# Antibody mutations against 7,8-dihydroneopterin aldolase

The target is 7,8-dihydroneopterin aldolase from Saprospiraceae.

Target sequence: MAKIKLDGMSFYAHHGYYTHERTRGNNYMVDVTVETNIDGAALDDDLHQTINYEIIYRICSDIMEEPCKLIETVAFRIAHEIKKTFPKLKNIVVVLHKIKPELGGPVQSAQIIYKLK

Starting antibody Fv, numbered sequentially along each chain: VH: EVQLQESGPSLVKPSQTLSLTCSVTGDSVTDDSWSWIRKFPGNKLEYMGYIGPIGGTTYHPSLKSRISITRDTSKNQYYLQLNSVTTEDTATYYCARTRYDYWGQGTSVTVSS VL: DIVLTQSPATLSVTPGDSVSLSCRASQSATITVHWYQQKSHESPRLLIKYASILESGIPSRFSGSGSGTDFTLSINSVETEDFGMYFCQQNNKRQKTFGGGTKLEIK

Computed backbone of the complex, before any changes:
Amino acid sequence: MAKIKLDGMSFYAHHGYYTHERTRGNNYMVDVTVETNIDGAALDDDLHQTINYEIIYRICSDIMEEPCKLIETVAFRIAHEIKKTFPKLKNIVVVLHKIKPELGGPVQSAQIIYKLK
Amino acid sequence: EVQLQESGPSLVKPSQTLSLTCSVTGDSVTDDSWSWIRKFPGNKLEYMGYIGPIGGTTYHPSLKSRISITRDTSKNQYYLQLNSVTTEDTATYYCARTRYDYWGQGTSVTVSS
Amino acid sequence: DIVLTQSPATLSVTPGDSVSLSCRASQSATITVHWYQQKSHESPRLLIKYASILESGIPSRFSGSGSGTDFTLSINSVETEDFGMYFCQQNNKRQKTFGGGTKLEIK
């Protein structure tokens, strides 16, 4: 079993509880970690026997284009769509970062970490 | 199991507004994005638009001036309104979850005098 | 706008034949091409997503391949229940378009 990570996927998106947040938008970053078996792909140098990073990216991109009120809802949707698309994946972890959130003072990011076994 | 069912008139006169309802069971209209697609005579499919989890809409540019997609979360329904129809709007109309894994049965609409 | 061109428009085959259906995009669609089957008087059914991922419950005789502008749906040993229309569909960021379809019919 190996851990595969797709880190630092950047998106401009319109999630948020308040209407002004959704109108203005914000910068977000997504990290995805999954566990999978890569022994066949590594032995044969065969992309078709390992996880396709491009599909994971497209799942994230599609879901990030659909505004939600809560960032945990976004992370939930990403994790479950990855699982539906690749049922054999284990321990899917999605980290969604809202960059420089408006909290009344300087904050680098607010994050939700969603784990799906 | 997610199920979708279209309802509305089968005949609409030119220049009128076509109004259709999609009833959703097995999922909430606030938990995903929901689309309208139509199939013209001759088997051409056209994506029309969708309504997202918080009620935001995205429409195909060719329809943007005449289309409205709305919802009623208490009834778990979403709606299509297409204004100023012509005979070219004659089609079978489908509601579907946006990733198209679940479709309604379709409703046939004829636009005719 | 990305235009999807499917060929052939009609494909006549005998059950047991293996076939390939083509979908060509006017611009790169990357891997965001999905395939649907629609039989007479039925709703479309998702077969393949993201060019190559078989949807749950779809027989393994169906497969998909391609990226960029050229995409293929293959059916290994066509069965009588496979006859009908096949559509490709793409998501280009903000627009979703369907191909014109290929009719798979009995020879």

All structures and binding effects here are computed predictions, not laboratory measurements.

## Heavy-chain Y50F, light-chain T32N/Y50G

Heavy-chain Y50 grazes target E65 and E66. Light-chain T32 rests against target R58, while light-chain Y50 covers I55, R58 and I59 and hydrogen-bonds to D62. What happens when all three change?

Result: The variant is predicted to bind far worse than the starting design, which remains the current lead. No reliable pose emerges. Glycine plausibly leaves the hydrophobic helix face uncovered, though the other mutations may contribute.

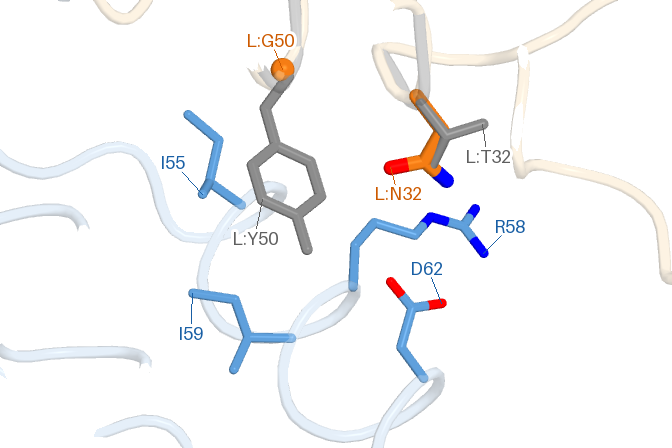
Light-chain T32N/Y50G overlaid on the earlier pose near target I55, R58, I59 and D62, with old side chains gray, new ones orange and target residues blue. Each close-up shows one of several predicted models, with close polar atoms joined by dashes; the text counts only contacts that most of the models share.

## Heavy-chain D31L, light-chain I31Y/Y50F

Heavy-chain D31 brushes target R77, and light-chain I31 touches target E54 and I55. How do their replacements fare when light-chain Y50 also loses its hydroxyl?

Result: The variant ranks about level and is not adopted. Heavy-chain L31 makes a backbone hydrogen bond to R77, and light-chain Y31 hydrogen-bonds to E54. Light-chain F50 keeps I55 and I59 but loses R58 and D62, suggesting that the ring matters more than the hydroxyl.

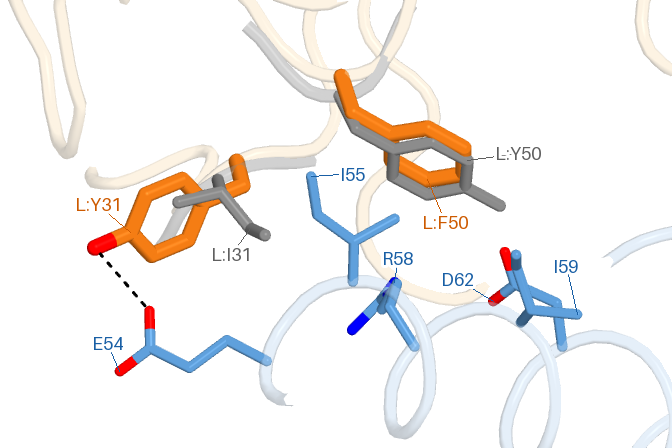
Light-chain I31Y/Y50F with target E54, I55, R58, I59 and D62.

## Heavy-chain D101T, light-chain Y50R

Heavy-chain D101 forms a salt bridge with target K84. What follows if it becomes neutral and arginine replaces the light-chain ring over target I55 and I59?

Result: The pair is predicted to be very damaging, and its placement is uncertain. Threonine cannot form a salt bridge, and arginine may suit neither the isoleucines nor the positive R58.

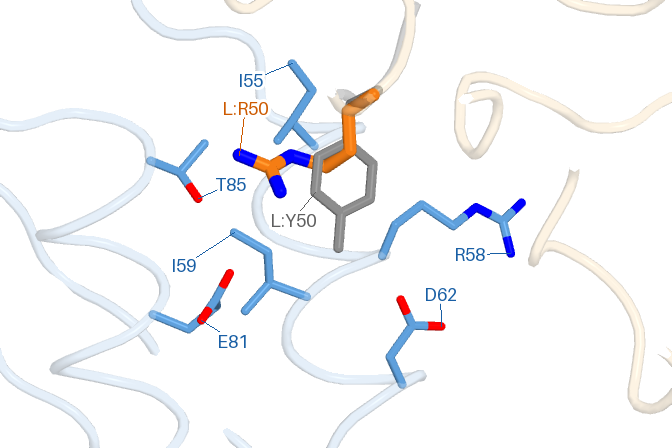
Light-chain Y50R overlaid on the earlier pose near target I55, R58, I59 and D62.

## Heavy-chain Y50M, light-chain Y50R

What if the same arginine instead accompanies methionine at heavy-chain Y50, which lightly touches target E65 and E66?

Result: This variant also ranks far lower, without a dependable pose. Heavy-chain D101 is intact here, so suspicion falls on the shared light-chain arginine.

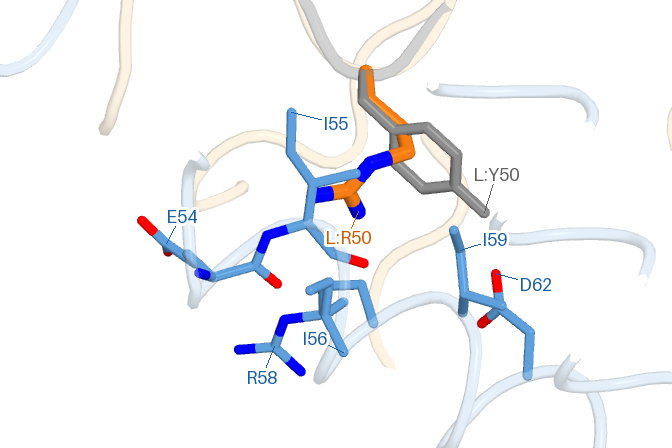
Light-chain Y50R overlaid on the earlier pose beside target I55, R58, I59 and D62.

## Heavy-chain S33T/I54F, light-chain K96V

Heavy-chain S33 hydrogen-bonds to target E66, and heavy-chain I54 lies against target R22, P67, C68 and K69. Light-chain K96 has no consistent partner. How does this trio fare?

Result: Predicted binding is far worse, and the antibody cannot be placed reliably. Threonine keeps a hydroxyl and phenylalanine stays hydrophobic, so the old contacts offer no clear explanation.

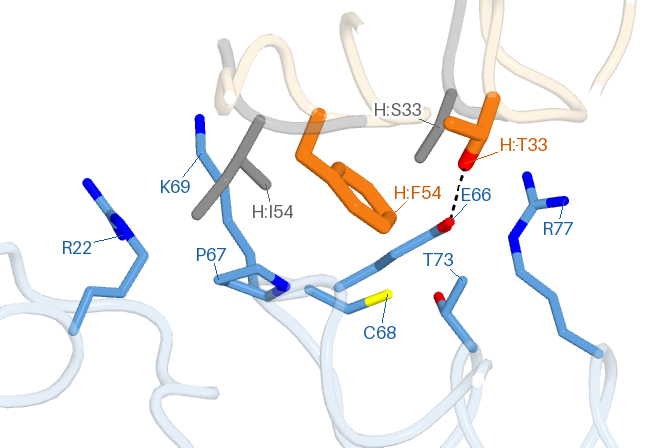
Heavy-chain S33T/I54F with target R22, E66, P67, C68 and K69.

## Heavy-chain I54L, light-chain K49I/Y50H

Light-chain K49, in the framework, pairs with target E81 and hydrogen-bonds to T85. What if it turns hydrophobic, its neighbor Y50 becomes histidine, and leucine replaces heavy-chain I54 at the target's P67–K69 loop?

Result: The set is expected to hurt greatly and yields no trustworthy pose. Isoleucine forfeits the lysine's polar bonds, and the smaller, more polar histidine may cover I55 and I59 poorly.

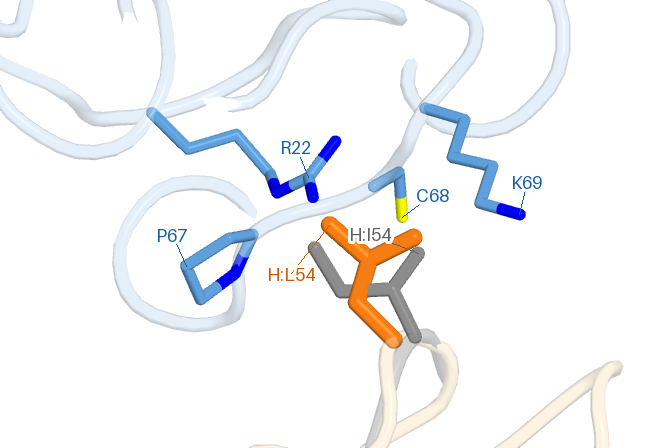
Heavy-chain I54L with target R22, P67, C68 and K69.

## Heavy-chain I54V/D101Y, light-chain I31Y/Y50L

These positions touch, respectively, the target's P67–K69 loop, K84, E54/I55 and the I55/I59 patch. What does replacing them together do?

Result: The variant is far inferior by the score, with its pose unresolved. Light-chain I31Y appeared in a tolerated variant, making the other mutations likelier causes. Leucine, for instance, lacks tyrosine's broad, flat face.

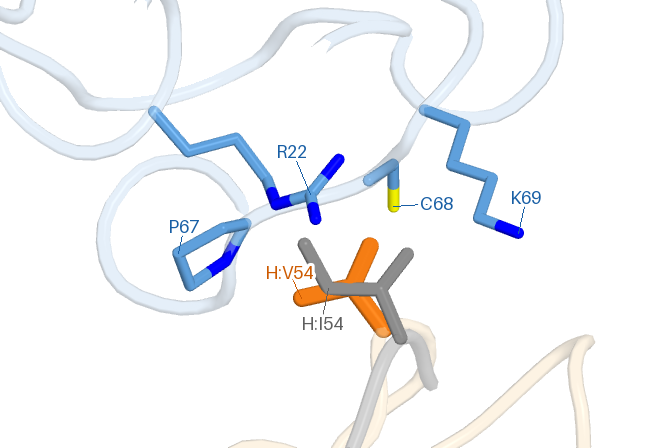
Heavy-chain I54V beside target R22, P67, C68 and K69.

## Light-chain Y50K/I53N

In CDR-L2, light-chain I53 touches target I55, T85 and F86, beside Y50 on I55 and I59. What is the effect of lysine and asparagine here?

Result: The pair ranks far lower, and no convincing complex forms. Charged and polar groups probably make poor partners for this largely nonpolar surface.

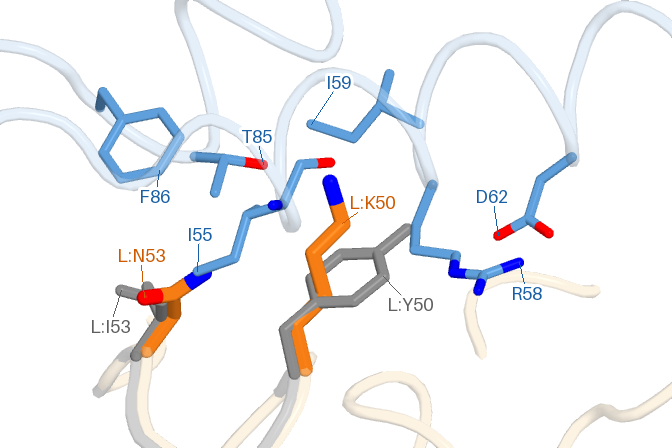
Light-chain Y50K/I53N overlaid on the earlier pose near target I55, I59, T85 and F86.

## Heavy-chain I54L, light-chain Y50H

How do leucine at the target's P67–K69 loop and histidine at its I55/I59 patch perform with light-chain K49 intact?

Result: They are again predicted to bind far worse, with no settled pose. K49I is therefore unnecessary for the drop, although these two mutations remain unseparated.

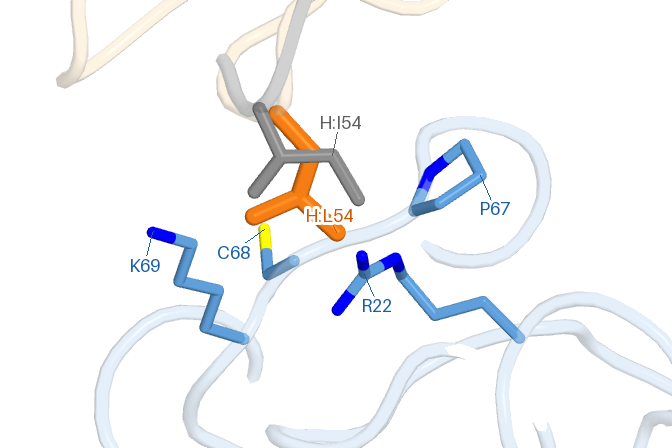
Heavy-chain I54L near target R22, P67, C68 and K69.

## Heavy-chain D32W/S33H/T98D/R99Y

Heavy-chain D32 and R99 form salt bridges with target R77 and E81, respectively, though each also sits near a like charge. Heavy-chain S33 bonds to target E66, which T98 skims. What comes of changing all four?

Result: The combination is predicted to be highly damaging and has no credible pose. The added rings may crowd the interface, and D98 may repel E66. The starting design is still the current lead.

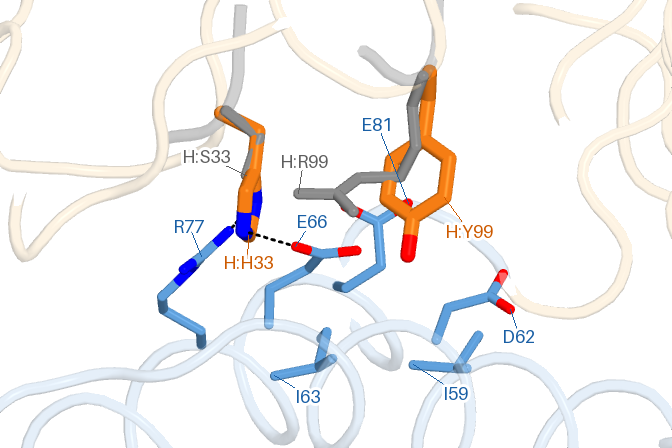
Heavy-chain S33H/R99Y with target D62, E66, R77 and E81.

## Light-chain T32S/K96V

Light-chain T32 leans on target R58, while K96 in CDR-L3 makes no lasting target contact. What does shrinking both do?

Result: The variant is predicted to bind better and becomes the current lead. S32 only grazes R58 and V96 has no steady partner, but light-chain N91 gains a hydrogen bond to target D62 and light-chain R94 meets E65. The benefit may be indirect, through repositioning of CDR-L3.

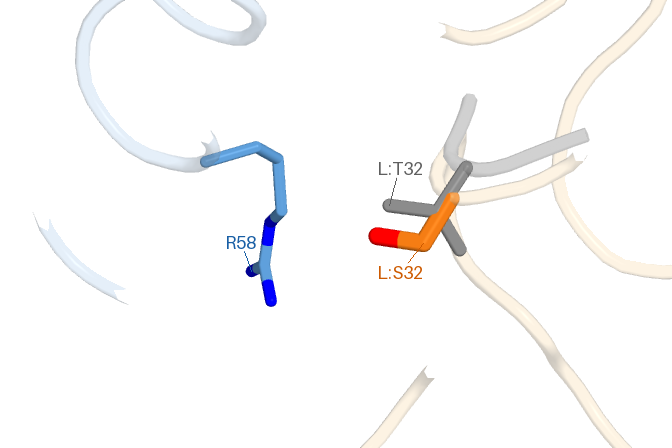
Light-chain T32S beside target R58.

## Heavy-chain D32H/I54F, light-chain I31V

Heavy-chain D32 pairs with target R77 but lies near the negative E66, and heavy-chain I54 meets R22 and the P67–K69 loop. Light-chain I31 now touches target E54, I55 and R58. How does this set compare?

Result: It ranks higher and is carried forward. F54 and V31 keep their predecessors' partners, while H32 gives up R77 and brushes E66. Heavy-chain S33 gains a backbone bond to E66 and P53 reaches E66 and P67, although R99 loses its E81 salt bridge. Relieving repulsion may let the target loop settle closer. I54F also appeared in a much lower-ranked variant, so context seems to matter.

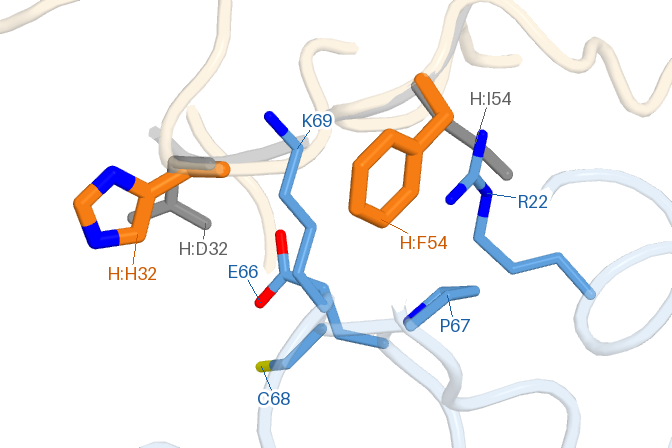
Heavy-chain D32H/I54F with target R22 and E66–K69, the old binder overlaid on the new pose.

## Heavy-chain S33T/T98L/D101E, light-chain N92L

Heavy-chain S33 holds target E66 through a backbone hydrogen bond, while T98 and D101 now lack steady partners. Light-chain N92 hydrogen-bonds to target R58. What do these replacements bring?

Result: They are predicted to be advantageous, giving a new current lead. T33 adds side-chain bonding to E66, and E101 forms a salt bridge with K84, plausibly through its longer reach. L92 nestles against R58, L98 has no steady contact, and light-chain N91 releases D62. No single mutation can take the credit.

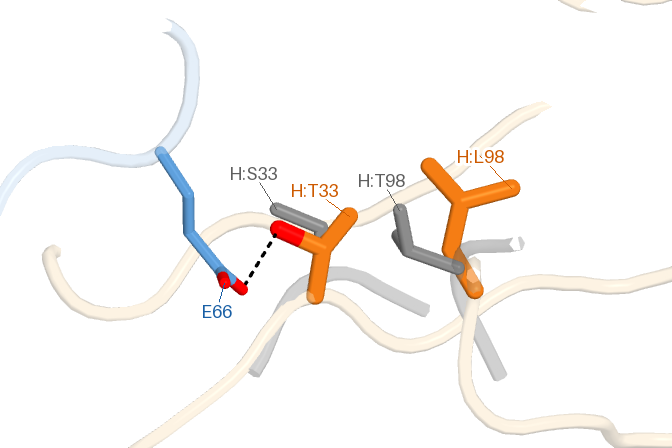
Heavy-chain S33T/T98L with target E66.

## Light-chain V31A/K49S

Light-chain V31 contacts target E54, I55 and R58. Light-chain K49 pairs with target E81 and touches T85, but sits near the positive K84. What happens when both are shortened?

Result: The variant is inferior by the score and is dropped. A31 retains only E54, adding a backbone hydrogen bond, and S49 has no stable contact. The lost packing and salt bridge probably outweigh any relief from repulsion.

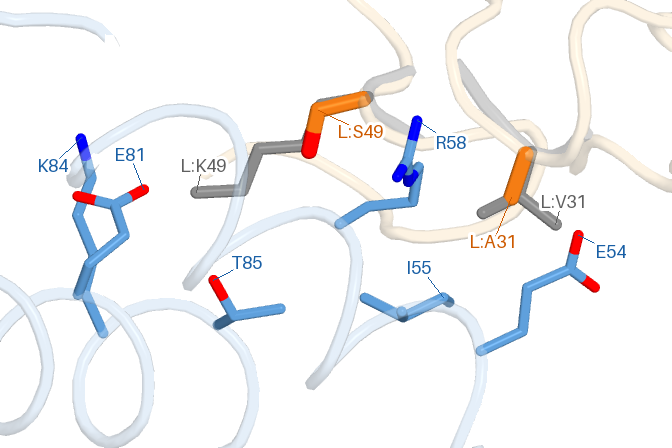
Light-chain V31A/K49S with target E54, I55, R58, E81, K84 and T85.

## Heavy-chain R99G, light-chain K93H

Heavy-chain R99 now just skims target D62, and light-chain K93 has no regular partner. How do glycine and histidine fare?

Result: The pair is expected to help and joins the current lead. H93 rests against target E65 and hydrogen-bonds to it. G99 has no steady contact, but new hydrogen bonds link heavy-chain H32 to E66, heavy-chain Y100 to E81 and light-chain T30 to R58. Removing the bulky arginine may let its neighbors approach.

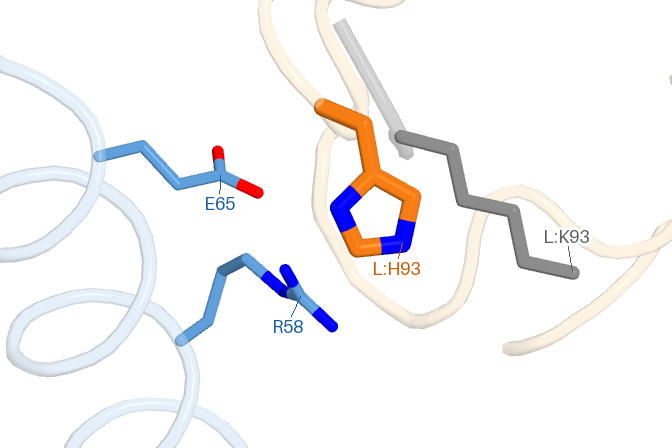
Light-chain K93H with target R58 and E65.

## Heavy-chain Y100W, light-chain Y50E

Heavy-chain Y100 hydrogen-bonds to target E81, and light-chain Y50 still covers target I55, R58 and I59. What is the effect of tryptophan and glutamate?

Result: The variant ranks far lower, with no dependable pose, and is discarded. Tryptophan lacks the hydroxyl, and glutamate probably puts an unfavorable charge against the isoleucines.

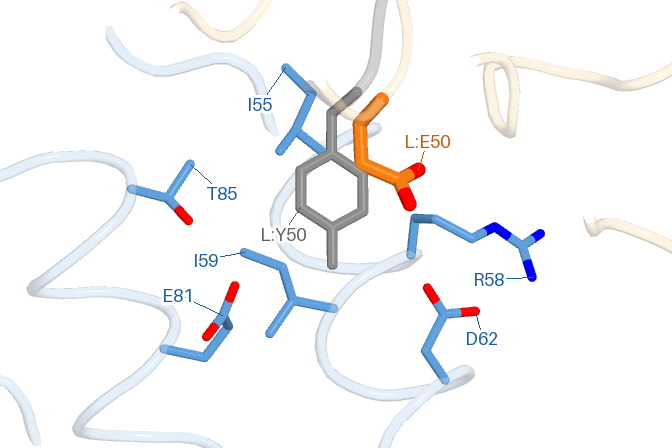
Light-chain Y50E overlaid on the earlier pose near target I55, R58, I59 and D62.

## What this target wants from a binder

The best design carries heavy-chain D32H/S33T/I54F/T98L/R99G/D101E and light-chain I31V/T32S/N92L/K93H/K96V. It is predicted to bind far better than the start, with a confidently modelled interface.

Final sequence: VH: EVQLQESGPSLVKPSQTLSLTCSVTGDSVTDHTWSWIRKFPGNKLEYMGYIGPFGGTTYHPSLKSRISITRDTSKNQYYLQLNSVTTEDTATYYCARLGYEYWGQGTSVTVSS VL: DIVLTQSPATLSVTPGDSVSLSCRASQSATVSVHWYQQKSHESPRLLIKYASILESGIPSRFSGSGSGTDFTLSINSVETEDFGMYFCQQNLHRQVTFGGGTKLEIK

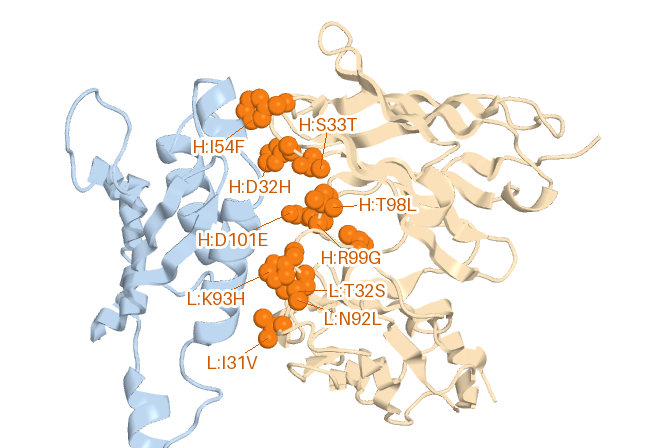
The final complex, with the target pale blue, the binder pale orange and side chains that differ from the start as orange spheres.

On the target's I55/R58/I59 helix face, the predictions favor a large, mostly nonpolar ring at light-chain 50. Tyrosine is retained and phenylalanine appears tolerated. Every other substitution comes with a large drop, though always alongside other mutations. Hydrophobic light-chain V31, I53 and L92 extend this patch, while light-chain T30 and S32 hydrogen-bond to R58.

Around target E65 and E66, the predictions favor hydrogen-bonding or positive side chains: heavy-chain H32 and T33, and light-chain H93 and R94. Hydrophobic heavy-chain F54 covers R22 and the P67–K69 loop. On the target's E81–T85 helix, the favored partners are heavy-chain Y100 for E81, acidic heavy-chain E101 for K84 and long light-chain K49 for T85.

The predictions argue against charged or small residues at light-chain 50, shortening light-chain 31 and 49 together, and probably acidic side chains near target E66. Combinations need checking too: heavy-chain S33T/I54F with light-chain K96V ranks far lower on the starting design, yet all three mutations belong to the best one.